Designing a minibinder for a Cytophagales thioesterase

The target is a thioesterase from Cytophagales: MKPKIYEHIIKVAEADIDELNHVNNVVYFNYLQQGDMAHWYSSVPTDISDSMRWVVKKHEIEYFRPAFLGDSIVVKTWVDNFSGVTSDRHYEIYKDHILLVKARTLWVALDPTSMRPKRVPVDLWESYFVV

The starting binder is: MRYKFVLEFDVIEIKENGEDVDPETLRQAILLIEGQVKAFENLIEQGMNKESLKKLLEELKEILNEFKEILAQ

Predicted structure:
């Protein structure tokens, strides 16, 4: 099965820029989450999305090249695998064809009522993978 | 220059036992959650006006405030 890749476009704004005139490294998590949440709400039926919460277990990010004010960047994101209660989400950020950032987040699914880990439903496979 | 950053934490553990959590780990969790809050706000401004997203945003803001209070102690 192949992951479905979701793309989200962001225009780098003045508020994103640090005193060194490039995107502040902390701001990249905002960009990643925009792609993540846009993918989730565009692809997942409401009854499923209301039945789950996601918390970060582990986050990894590698910075290769900076972004600057006014850049148009593409956040490419996909789920590489679901495993029990976890989702292994990957991200790449590009300006044109140049890789700026790679990231990976291990998410844990929770039941929103009990706040205990919840098994990822099989229905999410169809939303995130090409069958 | 390329570099890698890794962060690992457990939101539920922080909520339940925050007094025992390392302050640097708590600072990093706060930064991550602030990024999530800003991302949700940006998506809403872009027209993603779902009630579930707004509810999640309010839940994140409550967690964020709780963590900041723990760090300030």
């Amino acid at each position: 099965m192949k992951p479905k890749i979701y793309e989200h476009i962001i225009k780098v704004a003045e508020a994103d820029i640090d005193e060194l005139n490039h995107v502040n490294n902390v701001v990249y998590f905002n960009y990643l989450q925009q792609g993540d949440m846009a993918h989730w709400y565009s692809s997942v039926p409401t009854d499923i999305s209301d039945s789950m919460r996601w918390v970060v277990k582990k986050h990894e990010i590698e910075y290769f090249r900076p972004a600057f004010l006014g850049d148009s960047i593409v956040v490419k994101t996909w789920v590489d695998n679901f495993s029990g209660v976890t989702s292994d989400r990957h991200y790449e950020i590009y300006k044109d064809h140049i890789l700026l950032v790679k990231a990976r987040t291990l998410w844990v699914a929770l039941d929103p009522t009990s706040m205990r880990p919840k098994r990822v439903p099989v229905d999410l496979w169809e939303s995130y993978f090409v069958v | 220059m390329r570099y890698k950053f890794v962060l690992e934490f457990d939101v539920i553990e922080i909520k339940e036992n925050g007094e025992d959590v390392d302050p640097e780990t708590l600072r990093q969790a706060i930064l991550l959650i602030e990024g999530q809050v800003k991302a949700f706000e940006n998506l809403i401004e872009q027209g993603m006006n779902k009630e579930s997203l707004k509810k999640l945003l309010e839940e994140l803001k409550e967690i964020l405030n709780e963590f900041k209070e723990i760090l300030a102690q």

All structures and outcomes here are computed predictions, untested by experiment.

Problem: Consider F5M, in the binder's strand. Does it raise, lower or preserve predicted binding?

Solution: It raises it, and this candidate becomes the template, the design on which further changes are made and judged. Methionine keeps the backbone hydrogen bond to target I61 but rests its side chain against target F29 instead of I61. Binder L31 also gains contact with target V26. A flexible chain may fit here better than a rigid ring.

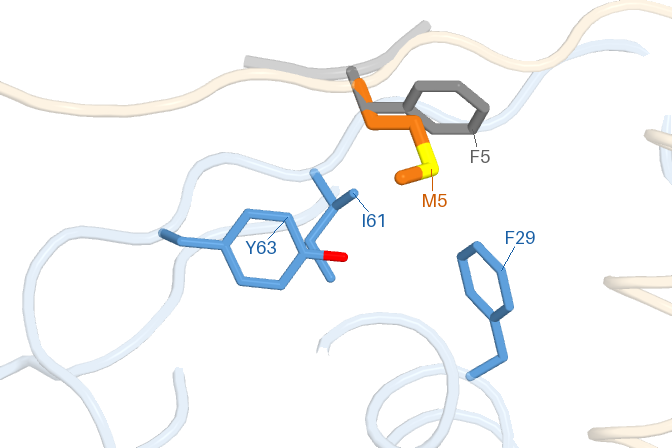
F5M with target F29, I61 and Y63, showing the old side chain in gray, the new one in orange and target residues in blue. Throughout, dashed lines are the polar contacts of just the one model drawn; the discussion ignores those that don't recur across predictions.

Problem: Is predicted binding impaired by F9Y, further along the strand?

Solution: Yes, severely. Binder F9 lies against target V56 and forms a backbone hydrogen bond with target K57. With tyrosine, the binder cannot be placed reliably, perhaps because the added hydroxyl lacks room or a polar partner.

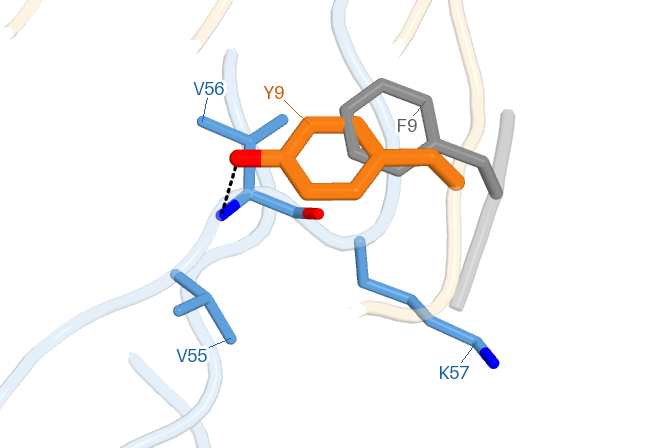
F9Y with target V55, V56 and K57.

Problem: How would Q46H, in the second helix, change the binder's modelled engagement with the target?

Solution: It weakens engagement greatly. Glutamine hydrogen-bonds to target Q34, whereas histidine finds no lasting partner. Either the lost bond or an awkward fit of the ring could be responsible.

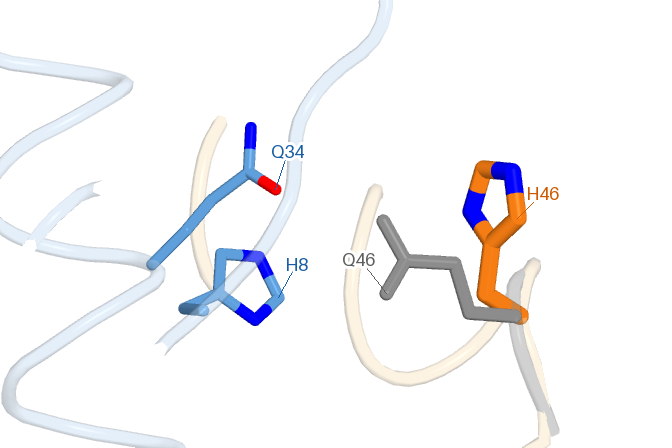
Q46H with target H8 and Q34.

Problem: What verdict would you give Q36M, in the same helix?

Solution: Unfavourable; predicted binding goes down. Glutamine touches target Q33, and methionine reaches target F29 and W107 as well. The added contacts do not explain the decline, though a polar amide may be the better neighbour for Q33.

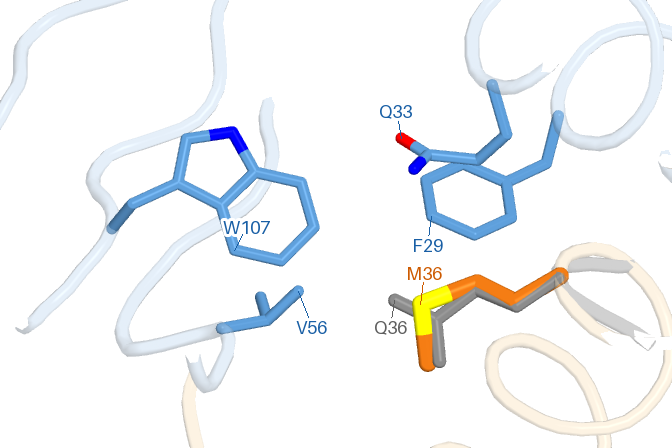
Q36M with target F29, Q33, V56 and W107.

Problem: True or false: with V6D in the strand, the binder is no longer predicted to bind as well as the template.

Solution: True, by a wide margin. Valine sits against target K58 and E60, while the aspartate candidate has no dependable pose. Aspartate suits strands poorly and may also be repelled by E60.

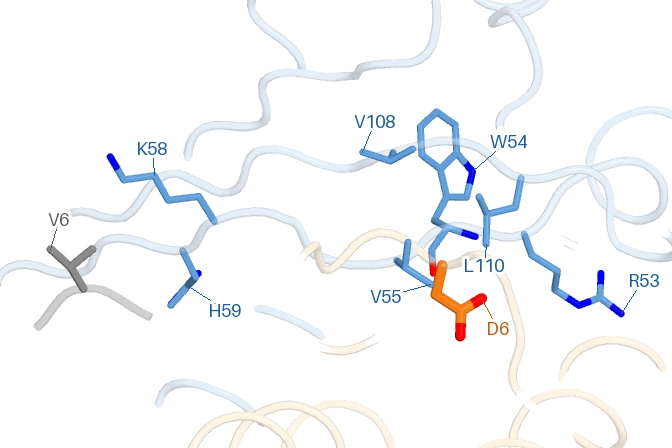
V6D, overlaid on the template's pose, with target R53, W54, V55, K58, H59, V108 and L110.

Problem: Consider E8K, also in the strand. Does it raise, lower or preserve predicted binding?

Solution: It lowers it sharply. Glutamate lies against target K58, and with lysine the binder's placement becomes uncertain. Bringing two positive charges together may contribute.

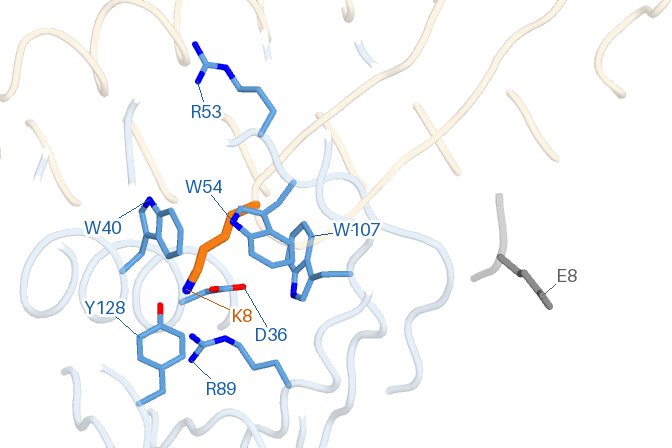
E8K, overlaid on the template's pose, with target D36, W40, R53, W54, R89, W107 and Y128.

Problem: Is computed binding impaired by E59A, in the third helix?

Solution: Yes, badly. Glutamate forms a salt bridge with target R53, which alanine only grazes. Binder L7 gains contact with target H59, and binder K55 no longer sits near the like-charged R53, but apparently neither makes up for leaving the arginine without a partner.

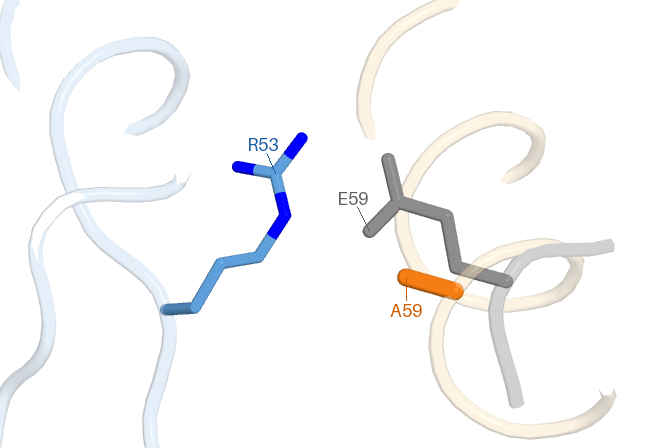
E59A with target R53.

Problem: How would A39Q, in the second helix, change modelled engagement?

Solution: It weakens engagement greatly. Alanine nestles among target N30, Q33 and Q34, and glutamine leaves the complex without a reliable arrangement. The two helices probably approach too closely for a long side chain.

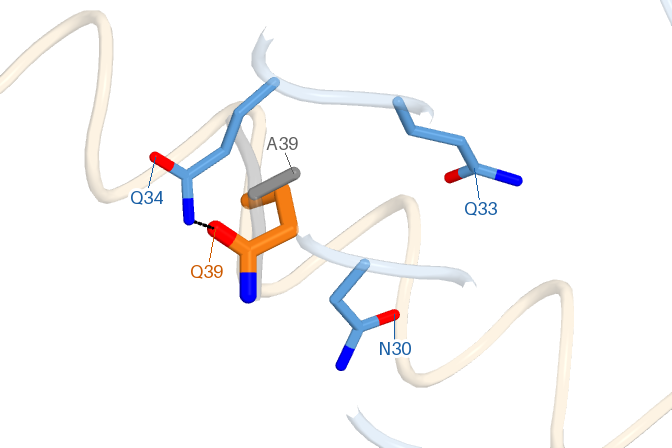
A39Q with target N30, Q33 and Q34.

Problem: What verdict would you give L53I, in the third helix?

Solution: Very unfavourable; predicted binding drops steeply. Both side chains touch target Y41. Binder K50 loses its contact with that ring, binder F40 gains one, and binder Q36 meets target M37. These shifts do not clearly explain so large a loss, although isoleucine branches next to the backbone and tends to suit helices less well.

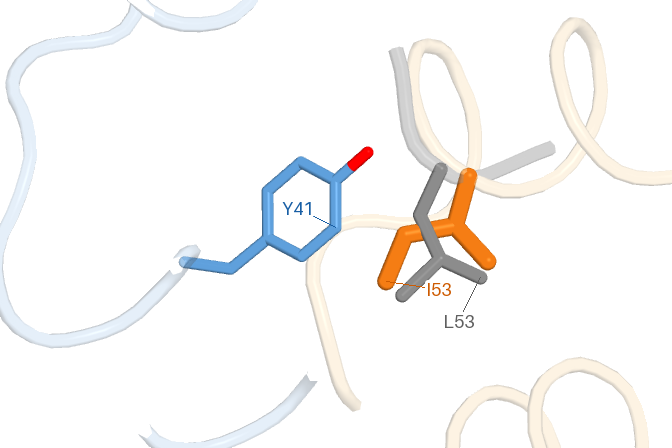
L53I with target Y41.

Problem: True or false: with L56I, one turn along, predicted binding falls below the template's.

Solution: True, far below. Leucine spans target Y41 and R53, but isoleucine keeps only R53, while binder F40 comes into contact with Y41. Shape seems to matter here, since the two side chains are similarly hydrophobic.

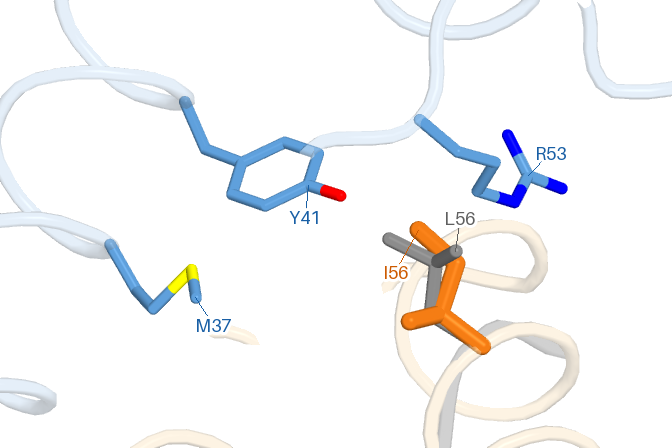
L56I with target M37, Y41 and R53.

Problem: Consider E8Y, back in the strand. Does it raise, lower or preserve predicted binding?

Solution: It lowers it greatly. The template's glutamate lies against target K58, but this candidate has no trustworthy pose. As both lysine and neutral tyrosine fare poorly, a negative charge beside K58 may be what matters.

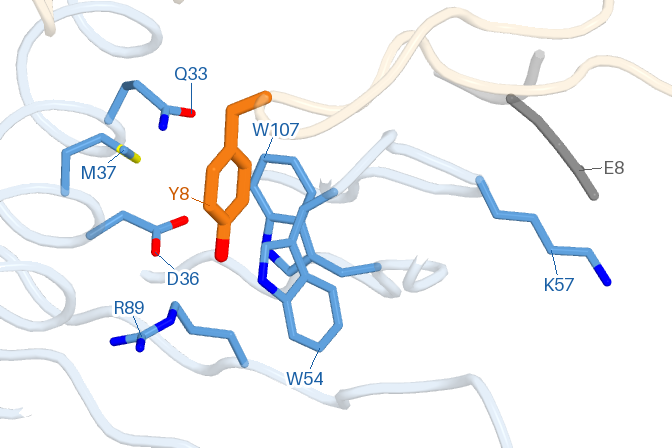
E8Y, overlaid on the template's pose, with target Q33, D36, M37, W54, K57, R89 and W107.

Problem: Is predicted binding impaired by Q46S, in the second helix?

Solution: No, it is roughly preserved, and the template stays as it is. Serine gives up the hydrogen bond to target Q34. Binder N42 also loses contact with Q34, and binder K4 loses its packing and salt bridge with target E60. New hydrogen bonds from binder S52 and the L53 backbone to target Y41 may compensate. The Q34 bond thus looks dispensable, so its loss alone probably does not explain Q46H.

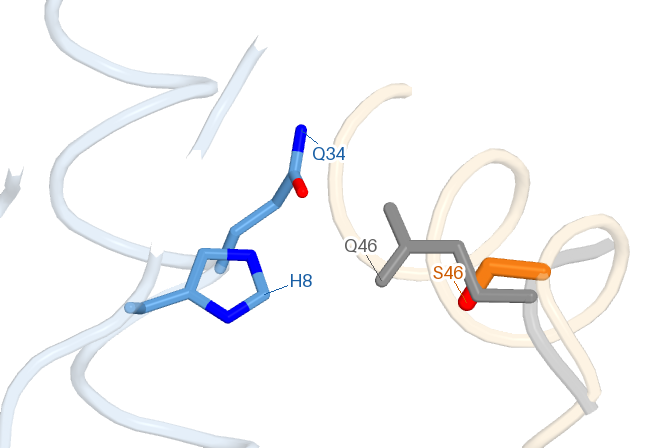
Q46S with target H8 and Q34.

Problem: How would F9H, in the strand, change modelled engagement?

Solution: It weakens engagement severely. Phenylalanine rests on target V56, whereas histidine leaves the binder without a clear placement. Together with F9Y, this suggests that the site prefers a wholly nonpolar ring.

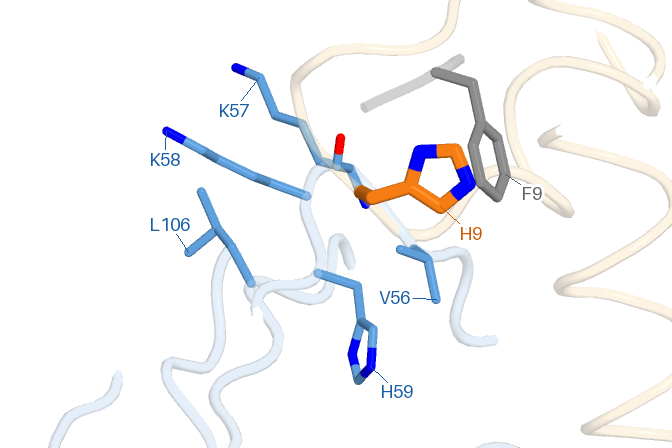
F9H, overlaid on the template's pose, with target V56, K57, K58, H59 and L106.

Problem: What verdict would you give E59Q, in the third helix?

Solution: Strongly unfavourable; predicted binding falls a long way. Glutamine has glutamate's size but cannot form its salt bridge with target R53, and the pose becomes uncertain. For a side chain of this shape, charge appears important.

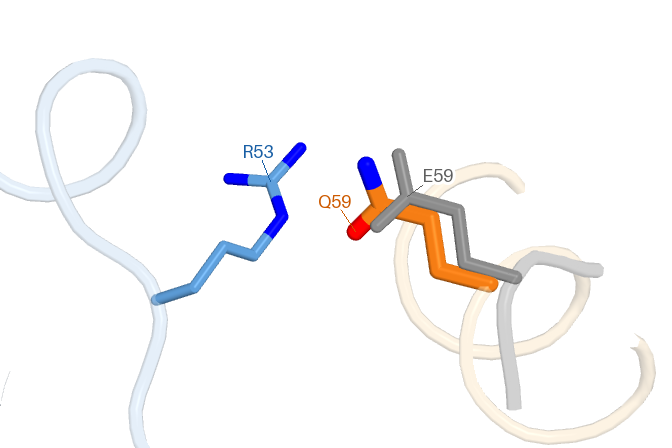
E59Q, overlaid on the template's pose, with target R53.

Problem: True or false: with L32F in the second helix, the binder is no longer expected to bind as well as the template.

Solution: False; it is predicted to bind better, and L32F joins F5M in the template. Phenylalanine keeps leucine's contacts with target V56 and H59 and adds target Q33 and W107. The ring probably fills this space more fully, outweighing the loss of binder K4's salt bridge to target E60 and binder F9's backbone hydrogen bond to target K57.

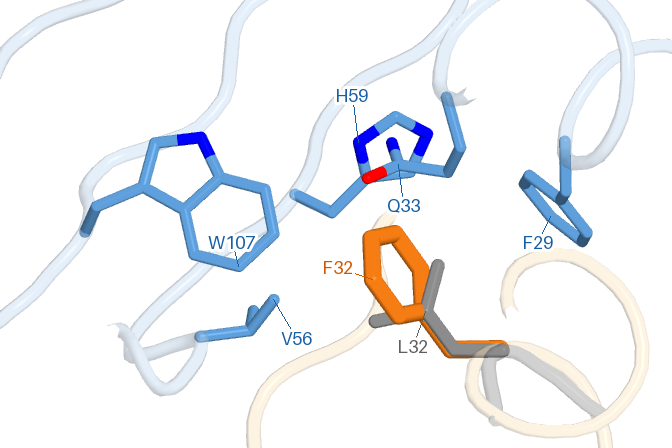
L32F with target F29, Q33, V56, H59 and W107.

Problem: Is predicted binding impaired by F40A, in the same helix?

Solution: Not at all; it is enhanced, and the template takes on F40A. Phenylalanine leans on target M37, which alanine hardly reaches. However, binder Q36 now meets M37, and binder L56 gains contact with target Y41. Removing the ring may let its neighbours settle closer.

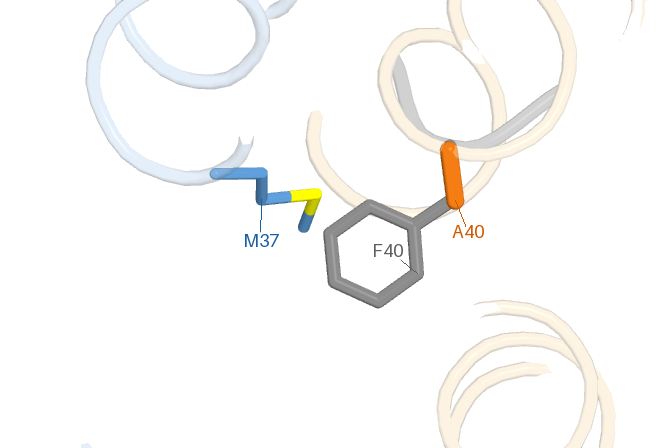
F40A with target M37.

Problem: How would L31W, also in the second helix, change modelled engagement?

Solution: It leaves engagement about the same, so the template keeps leucine. Both side chains touch target V26 and F29, and binder L7 gains contact with target H59. There seems to be room for the extra bulk but little reward.

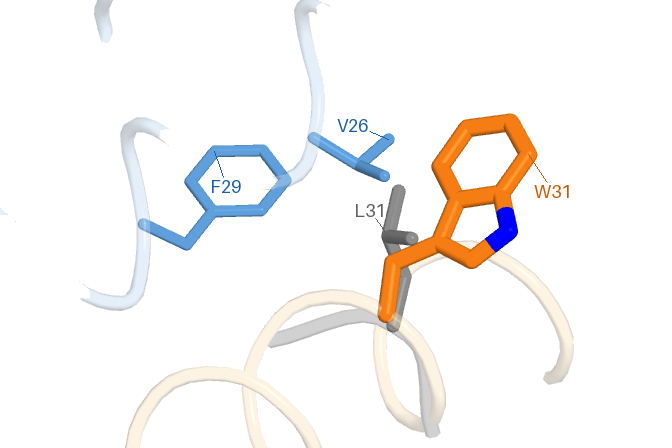
L31W with target V26 and F29.

Problem: What verdict would you give E59Y, in the third helix?

Solution: Neutral; predicted binding is about level, and the change is not kept. Tyrosine lies against target R53 in place of the salt bridge. Binder L56 gains target M37, and binder K55 is no longer close to R53. An aromatic ring against arginine may compensate as alanine and glutamine cannot, though those changes were made on an earlier template.

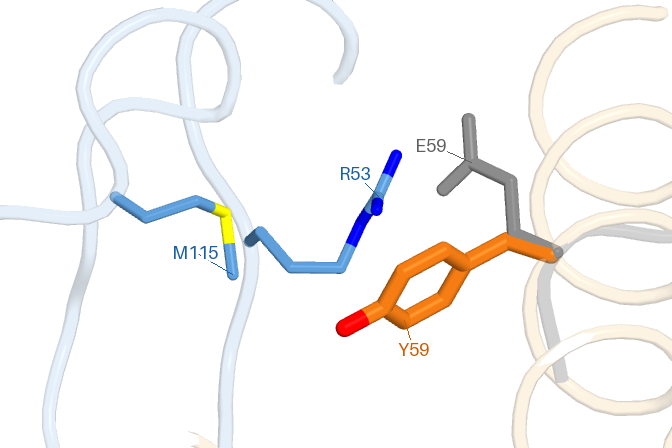
E59Y with target R53 and M115.

Problem: True or false: with R2M, in the loop before the strand, predicted binding falls below the template's.

Solution: False; it is about the same, and the template keeps arginine. Methionine loses the salt bridge to target E62 but still rests on target F64, suggesting that this charge pair adds little.

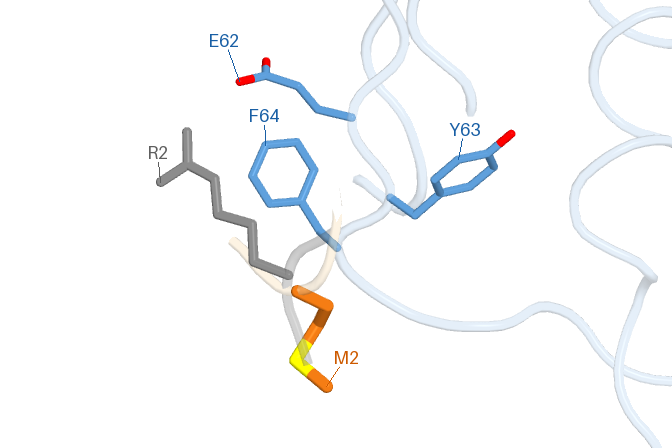
R2M with target E62, Y63 and F64.

The best candidate overall carries F5M, L32F and F40A, and is predicted to bind far better than the starting binder: MRYKMVLEFDVIEIKENGEDVDPETLRQAILFIEGQVKAAENLIEQGMNKESLKKLLEELKEILNEFKEILAQ

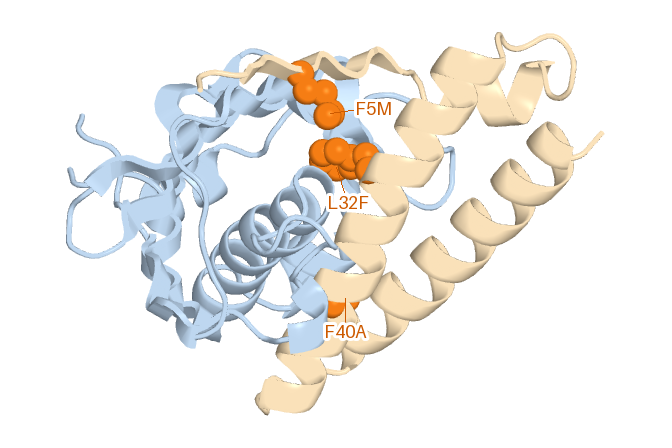
The final complex, with the target in pale blue, the binder in pale orange and side chains that differ from the start as orange spheres.

The predictions favour a binder whose strand pairs with the backbone of target H59, I61 and Y63 through binder L7, M5 and Y3. Along that strand they prefer flexible methionine at 5, valine at 6, glutamate at 8 and phenylalanine at 9. In the second helix they favour an aromatic ring at 32, reaching target W107, with glutamine at 36 and small alanines at 39 and 40. In the third they favour leucines at 53 and 56 against target Y41, and glutamate or tyrosine at 59 as a partner for target R53.

Binder positions 2, 31 and 46 tolerate methionine, tryptophan and serine respectively. The predictions argue against aspartate at 6, lysine or tyrosine at 8, polar rings at 9, methionine at 36, extra bulk at 39, histidine at 46, isoleucine at 53 or 56, and alanine or glutamine at 59.